Target, Mini-ribonuclease 3 from Eubacteriales (possibly one domain of the protein): MEESITLLTKLKKEFECESIDLRNYSPLTLAFLGDCVFDLIIRTVIVERGNRTAESLHKKKSVVVKAQTQARMAELLLPSLSEEELAVYKRGRNAKSYSTAKNASVSDYRKATGFEALLGYLYLQDMEERIIQLVKTALQLLHMEI

Starting design, a 76-residue minibinder: RSERLKEVEKMVEAEFEVLHKLEEEYNELAKLLESEEEKEALLRQFNAYADPEMDALWAILEEAEEEDAEAEEAAQ

Co-folded model of the target and the binder:
Amino acid sequence: MEESITLLTKLKKEFECESIDLRNYSPLTLAFLGDCVFDLIIRTVIVERGNRTAESLHKKKSVVVKAQTQARMAELLLPSLSEEELAVYKRGRNAKSYSTAKNASVSDYRKATGFEALLGYLYLQDMEERIIQLVKTALQLLHMEI
Amino acid sequence: RSERLKEVEKMVEAEFEVLHKLEEEYNELAKLLESEEEKEALLRQFNAYADPEMDALWAILEEAEEEDAEAEEAAQ
Repeated sequence: MEESITLLTKLKKEFECESIDLRNYSPLTLAFLGDCVFDLIIRTVIVERGNRTAESLHKKKSVVVKAQTQARMAELLLPSLSEEELAVYKRGRNAKSYSTAKNASVSDYRKATGFEALLGYLYLQDMEERIIQLVKTALQLLHMEI
Repeated sequence: RSERLKEVEKMVEAEFEVLHKLEEEYNELAKLLESEEEKEALLRQFNAYADPEMDALWAILEEAEEEDAEAEEAAQ
């Protein structure tokens, strides 16, 4: 089996990161990372599909990454999640809330946190293809063209 | 949002807070244990209790949201 070279593996090598049992990460730590992972994917696709001003890129990105949109993506993806993935999502969704996003319902904020926790979890498992598949499926189900 | 949905949200969040305070108590108890196996077992015991309670709270919240969305759609 050919091992892929990923951002995670390069970072672990260059910064001499020690692998940690993923069960020991809090769901909010996973969401912290997943927020970046999702944002990077969405920004990359938007940039690669069109030469736009920085203002237009930020505006288009903001619509996709806001809590309400992430919550809807999570809802639509639920039937596609494995038992393990669903458990991680629920841990993030149910985590203690220290703040809420403005103009987002309690439900949307919590579901968005679960979605980000799932993506952070998958990232730390080096499952880039699974992350991309989920994001693409969610965008298709929402009929969002970015 | 309707006043009813806001009341349900407040009730559900208050119950989440109760469960999170209980979780904090379990975490403090786990610190007193010597083995990682015992710490994990204690936290699994908490989750086995709390998970169905969390699911029930979500069912309540989502039902209220569906009712609110249906009322808003009917008013258009």

The site was rich in basic side chains. Target Lys90, Arg91, Arg93 and Asn94 formed a helical stretch, followed by a loop bearing Ala95, Lys96 and Ser105, then a helix bearing Val106, Ser107, Arg110 and Lys111. Target Asp21, Arg23 and Glu75 also bordered the binder, which presented two helices to this surface. All structures and outcomes here came from computational prediction, with nothing measured in an assay.

The first trial, p.Glu9Arg with p.Asn47His, ranked worse than the starting design. Arg9, in the binder's first helix, lay against target Val106 as glutamate had, while His47, in the second, added a hydrogen bond to target Arg91. Losing an acid near a basic surface may have outweighed that bond.

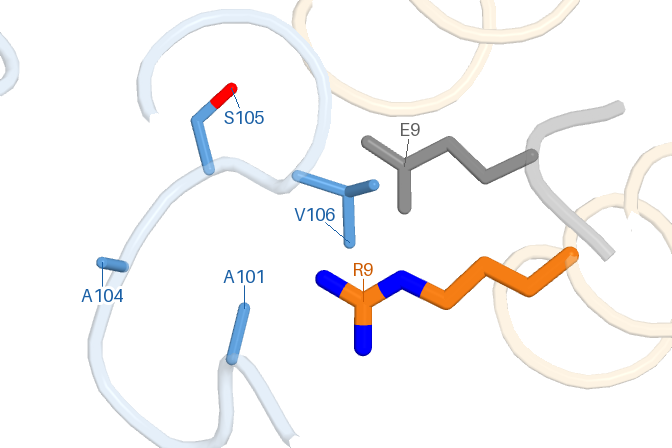
Substitution p.Glu9Arg near target Ser105 and Val106, with the old side chain in gray, the new in orange and target residues in blue. Only one of the repeated predictions is pictured each time, with dashes for its possible hydrogen bonds; the discussion ignores those that don't recur across predictions.

The pair p.Glu13Lys and p.Glu17Asp was predicted to be tolerated, though it was not retained. Binder Glu13 had touched target Val106 and formed a salt bridge with Arg110, and Glu17 had only grazed target Lys96. Neither replacement made a lasting contact, suggesting that the bridge was dispensable.

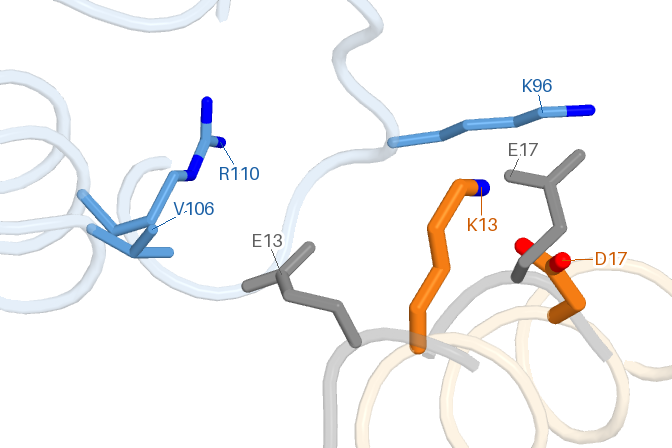
Substitutions p.Glu13Lys and p.Glu17Asp with target Lys96, Val106 and Arg110.

At the same positions, p.Glu13Asp and p.Glu17Val came out behind in the prediction. Again neither new residue engaged the target, so their contacts did not explain the difference. Nearby, however, binder His20 lost its hydrogen bond to the backbone of target Lys96, which may have mattered.

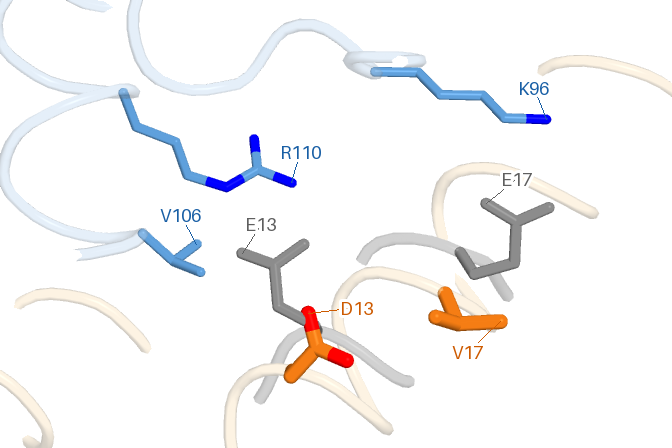
Substitutions p.Glu13Asp and p.Glu17Val with target Lys96, Val106 and Arg110.

Combining p.Glu13Tyr with p.Asp55Thr was predicted to impair binding. Tyr13 traded the bridge to target Arg110 for a hydrogen bond to the Ser107 backbone. In the binder's second helix, neutral Thr55 abandoned the salt bridges to target Lys90 and Arg93, and His20 also lost both its backbone hydrogen bonds. Either loss could have contributed.

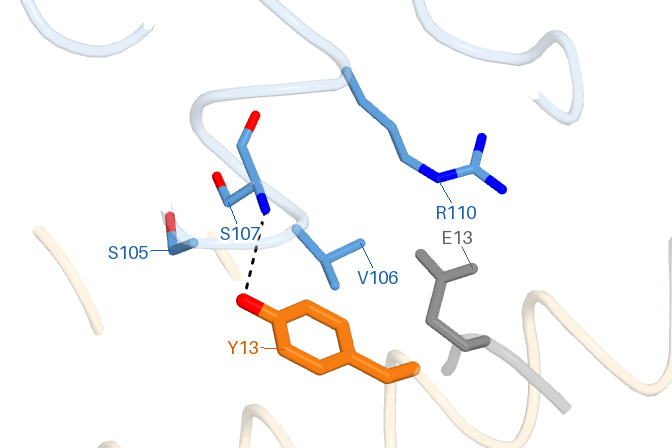
Substitution p.Glu13Tyr with target Ser105, Val106, Ser107 and Arg110.

With p.Met54Tyr and p.Trp58Phe, predicted binding was improved, and this design became the current lead. Tyr54 kept methionine's contact with target Asn94 and added a hydrogen bond to its backbone. Phe58 still rested against target Arg93, Ser107 and Arg110, but gave up tryptophan's contact with Lys111 and hydrogen bond to Asn94. Binder Asp51 now bonded to Asn94 instead. The smaller ring may have let the helix settle more favorably.

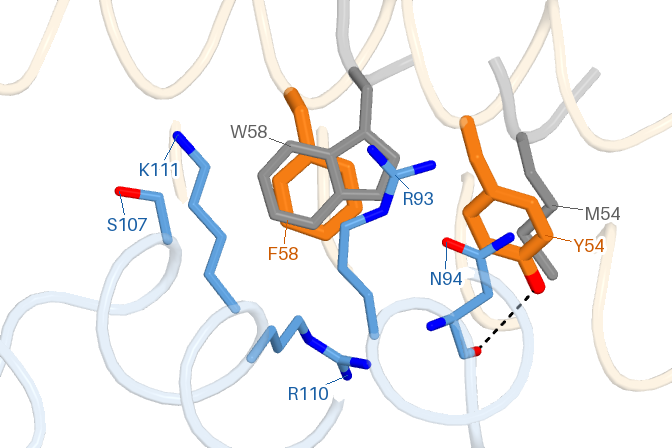
Substitutions p.Trp58Phe and p.Met54Tyr with target Arg93, Asn94, Ser107, Arg110 and Lys111.

Together, p.Leu61Trp and p.Glu65His were predicted to be severely damaging. Bulky Trp61 shifted from leucine's place on target Val106 and Ser107 to Ser105 and Ser107. Binder Glu65 had touched target Ser105 and hydrogen-bonded to Ser107 and the backbone of Val106 and Ser107; His65 kept none of this. A carboxylate suits the exposed backbone amides at the start of a helix, which probably accounted for part of the loss.

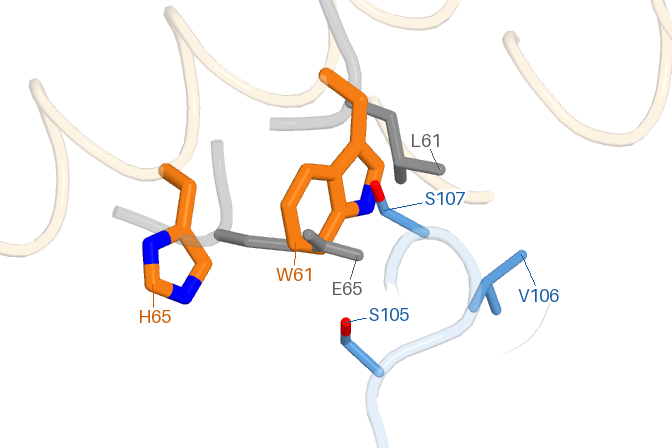
Substitutions p.Leu61Trp and p.Glu65His with target Ser105, Val106 and Ser107.

The design carrying p.Glu9Phe and p.Phe58Gln ranked worse than the current lead. Phe9 left target Val106, while Gln58 kept Arg93 but lost Ser107 and Arg110. A flexible amide was presumably a poor substitute for a flat ring lying between arginine side chains.

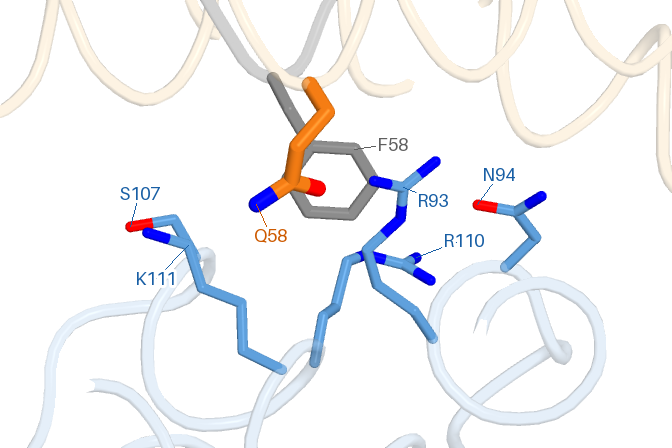
Substitution p.Phe58Gln with target Arg93, Asn94, Ser107, Arg110 and Lys111.

The combination of p.Lys31Arg, p.Asn47Glu and p.Asp51Asn was predicted to be advantageous, and all three were carried into the current lead. Binder position 31 made no persistent contact before or after. Glu47 added a salt bridge to its contact with target Arg91, while Asn51 surrendered aspartate's bridge to that arginine but stayed on Lys90 and hydrogen-bonded to Asn94. The charge had moved one helical turn, perhaps to a better angle of approach.

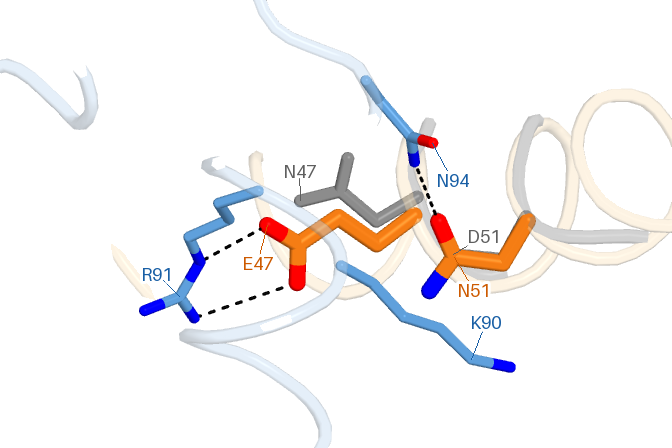
Substitutions p.Asp51Asn and p.Asn47Glu with target Lys90, Arg91 and Asn94.

Restoring two original residues through p.Tyr54Met and p.Phe58Trp ranked far worse. Met54 touched target Asn94 as tyrosine had, and Trp58 regained Lys111 and the hydrogen bond to Asn94, but binder Glu47 parted from target Arg91. The extra local contacts may have come at the expense of the fit farther along the helix.

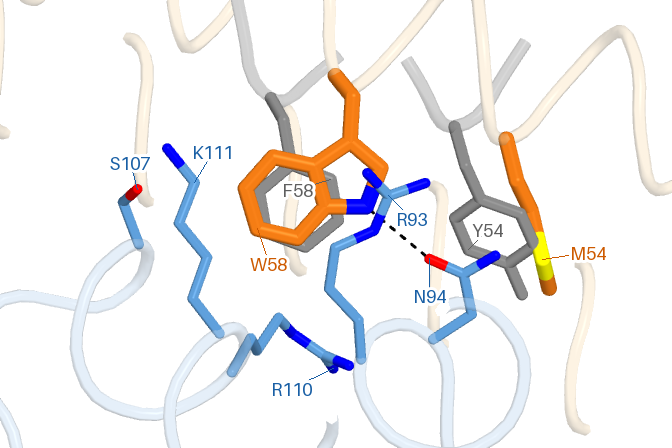
Substitutions p.Phe58Trp and p.Tyr54Met with target Arg93, Asn94, Ser107, Arg110 and Lys111.

Predicted binding was reduced by p.Arg1Ile, p.His20Met and p.Glu65Tyr together. The binder's first residue stayed clear of the interface. Met20 still touched target Lys96 but could not reproduce histidine's hydrogen bonds to the backbone of Asn94 and Lys96. Tyr65 kept the bond to the target Ser107 backbone but lost those to its side chain and to Val106. Both polar anchors thus appeared weakened.

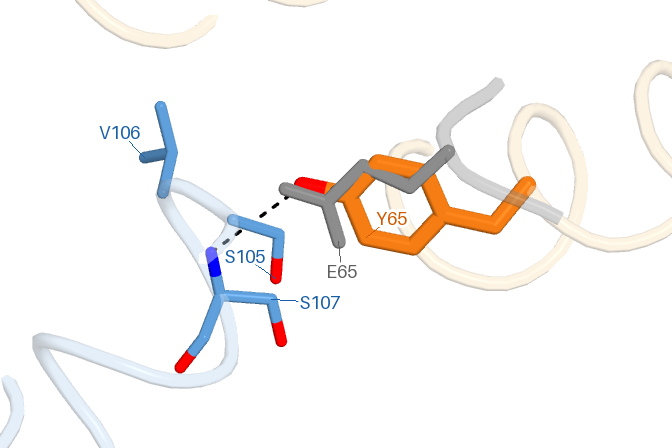
Substitution p.Glu65Tyr with target Ser105, Val106 and Ser107.

A trial of p.Phe16Trp with p.Glu65Arg came out behind in the prediction. Trp16 added target Val106 to phenylalanine's contact with Arg110. Arg65 found a salt bridge with target Asp108 but relinquished glutamate's hydrogen bonds to Val106 and Ser107, apparently an unequal exchange.

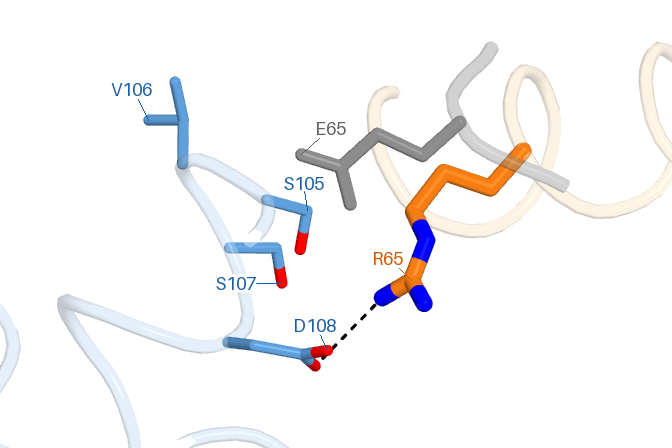
Substitution p.Glu65Arg with target Ser105, Val106, Ser107 and Asp108.

The set p.Glu28Ala, p.Glu40Arg and p.Ala48Val was predicted to impair binding. Binder positions 28 and 48 had no stable target contact in either form. Glu40, in the second helix, had formed a salt bridge with target Arg23, whereas Arg40 put positive charge against it. That repulsion was the likeliest cause.

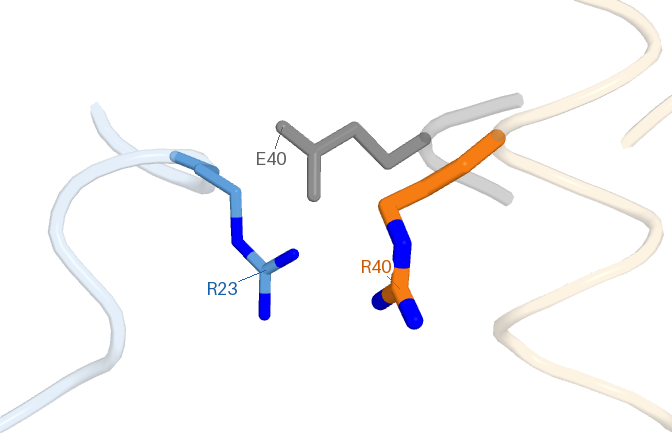
Substitution p.Glu40Arg with target Arg23.

Pairing p.Glu36Arg with p.Glu65Val ranked worse. Arg36 turned an unfavorable approach to target Asp21 into a salt bridge, but lay near the like charge of Arg23. Val65, unable to hydrogen-bond through its side chain, merely brushed target Ser105 and Ser107. Binder Glu47 also lost target Arg91, leaving several possible causes.

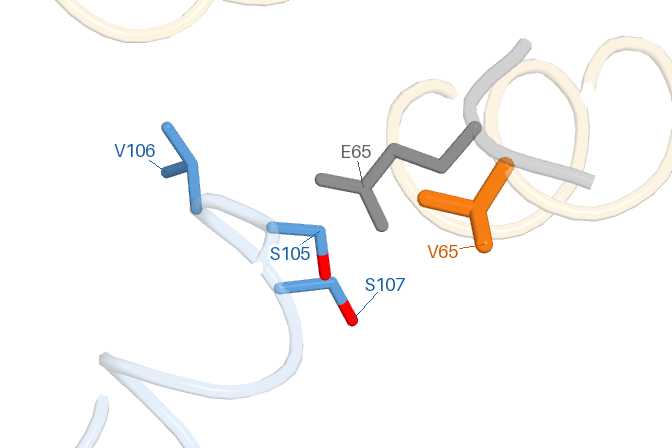
Substitution p.Glu65Val with target Ser105, Val106 and Ser107.

Introducing p.Asn51Gln and p.Asp55Glu alongside p.Glu47Phe was predicted to be highly damaging. The original residues had engaged target Lys90, Arg91, Arg93 and Asn94, but the variant could not be placed reliably on the target, so its contacts were unknown. Removing one charge and lengthening two polar side chains may have been more than this patch could accommodate.

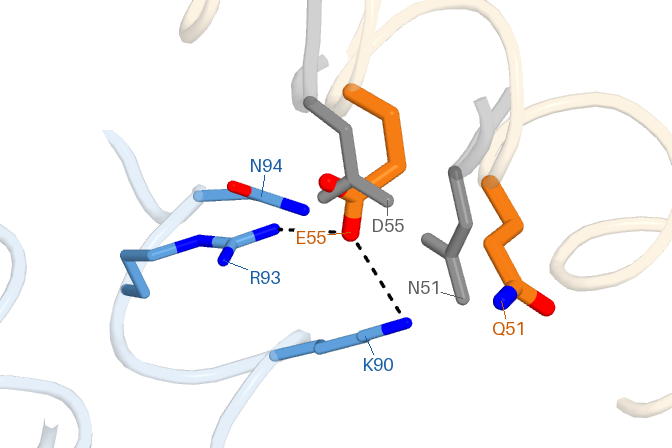
Substitutions p.Asn51Gln and p.Asp55Glu with target Lys90, Arg93 and Asn94.

With p.Glu53Arg and p.Tyr54Phe, predicted binding was essentially unchanged, and the current lead stood. Binder position 53 remained out of contact, and Phe54 lay against target Asn94 just as tyrosine had. Tyrosine's earlier hydrogen bond was already absent from the current lead, so its hydroxyl seemed expendable.

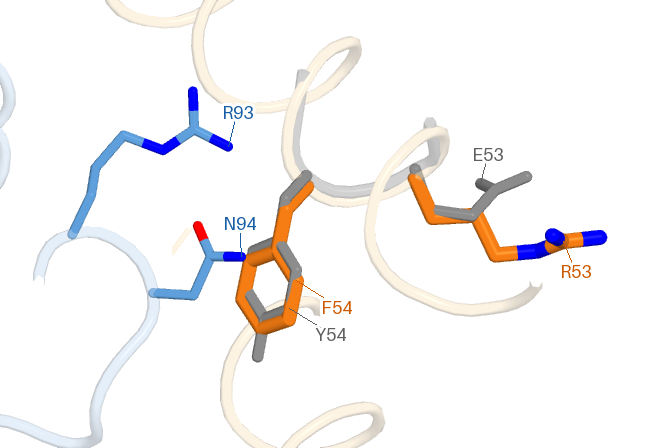
Substitutions p.Tyr54Phe and p.Glu53Arg with target Arg93 and Asn94.

The substitutions p.Glu17Asp and p.Glu62Asp were predicted to be tolerated, without displacing the current lead. Binder position 17 stayed off the target. Asp62 preserved the salt bridge to target Lys111, drew away from acidic Glu75 and hydrogen-bonded to Ser107, while binder Glu65 lost its hold on target Ser105 and Val106. These gains and losses may have cancelled.

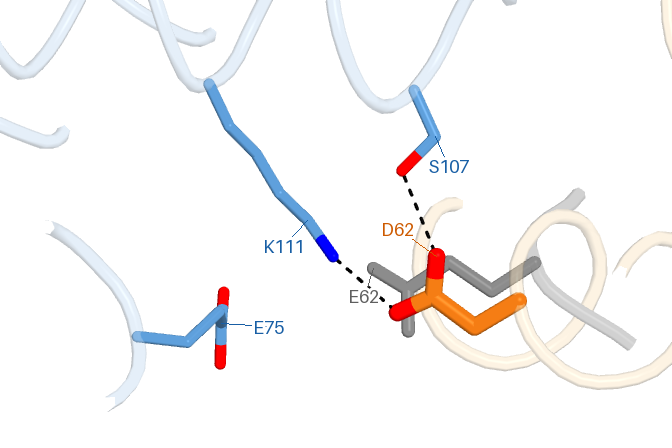
Substitution p.Glu62Asp with target Glu75, Ser107 and Lys111.

The variant with p.Glu36Tyr and p.Phe58Asp came out behind in the prediction. Tyr36 replaced an acid near target Asp21 and lay against Arg23, hydrogen-bonding to it. Asp58 formed salt bridges with target Arg93 and Arg110 but lost the ring's close packing. Matching charges apparently could not replace that surface, although the two substitutions were not separated.

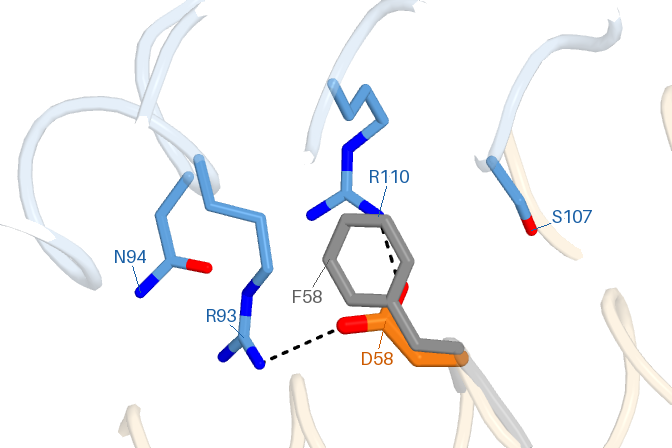
Substitution p.Phe58Asp with target Arg93, Asn94, Ser107 and Arg110.

The best design overall carried p.Lys31Arg, p.Asn47Glu, p.Asp51Asn, p.Met54Tyr and p.Trp58Phe. It ranked far better than the start, with a confidently predicted interface.

Final design: RSERLKEVEKMVEAEFEVLHKLEEEYNELARLLESEEEKEALLRQFEAYANPEYDALFAILEEAEEEDAEAEEAAQ

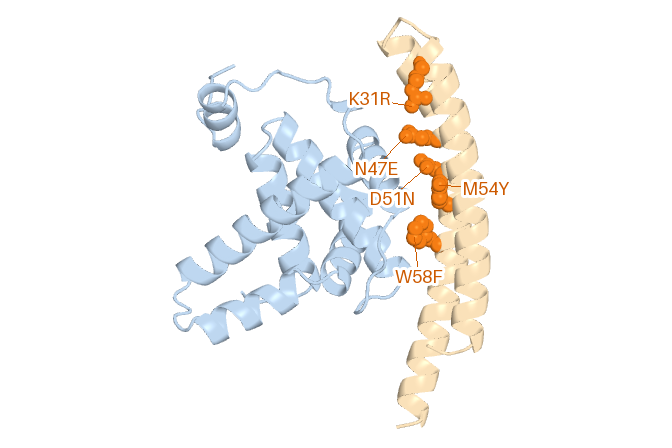
The final complex, with the target in pale blue, the binder in pale orange and side chains that differ from the start as orange spheres.

The predictions favored a binder whose second helix set aromatic rings among acidic side chains, although substitutions always came in groups and individual preferences remained inferences. At the center, they favored phenylalanine at binder position 58, against target Arg93, Ser107 and Arg110, and tyrosine or phenylalanine at 54, against Asn94. Around these, binder Glu40 paired with target Arg23, Glu47 with Arg91, Asp55 with Lys90 and Arg93, and either acid at 62 with Lys111. Hydrogen bonds ran from binder His20 to the target backbone at Asn94 and Lys96, from Asn51 to Asn94, and from Glu65 to Val106 and Ser107. Binder Glu9, Phe16 and Leu61 supplied packing around target Val106, Ser107 and Arg110.

The predictions disfavored designs with a polar residue at binder position 58, the methionine and tryptophan pair at 54 and 58, or a positive charge facing target Arg23. Every design that replaced binder Glu65 or Asp55 also ranked worse. New salt bridges and larger side chains brought no predicted benefit when they came at the cost of the central ring or the hydrogen bonds to the target backbone.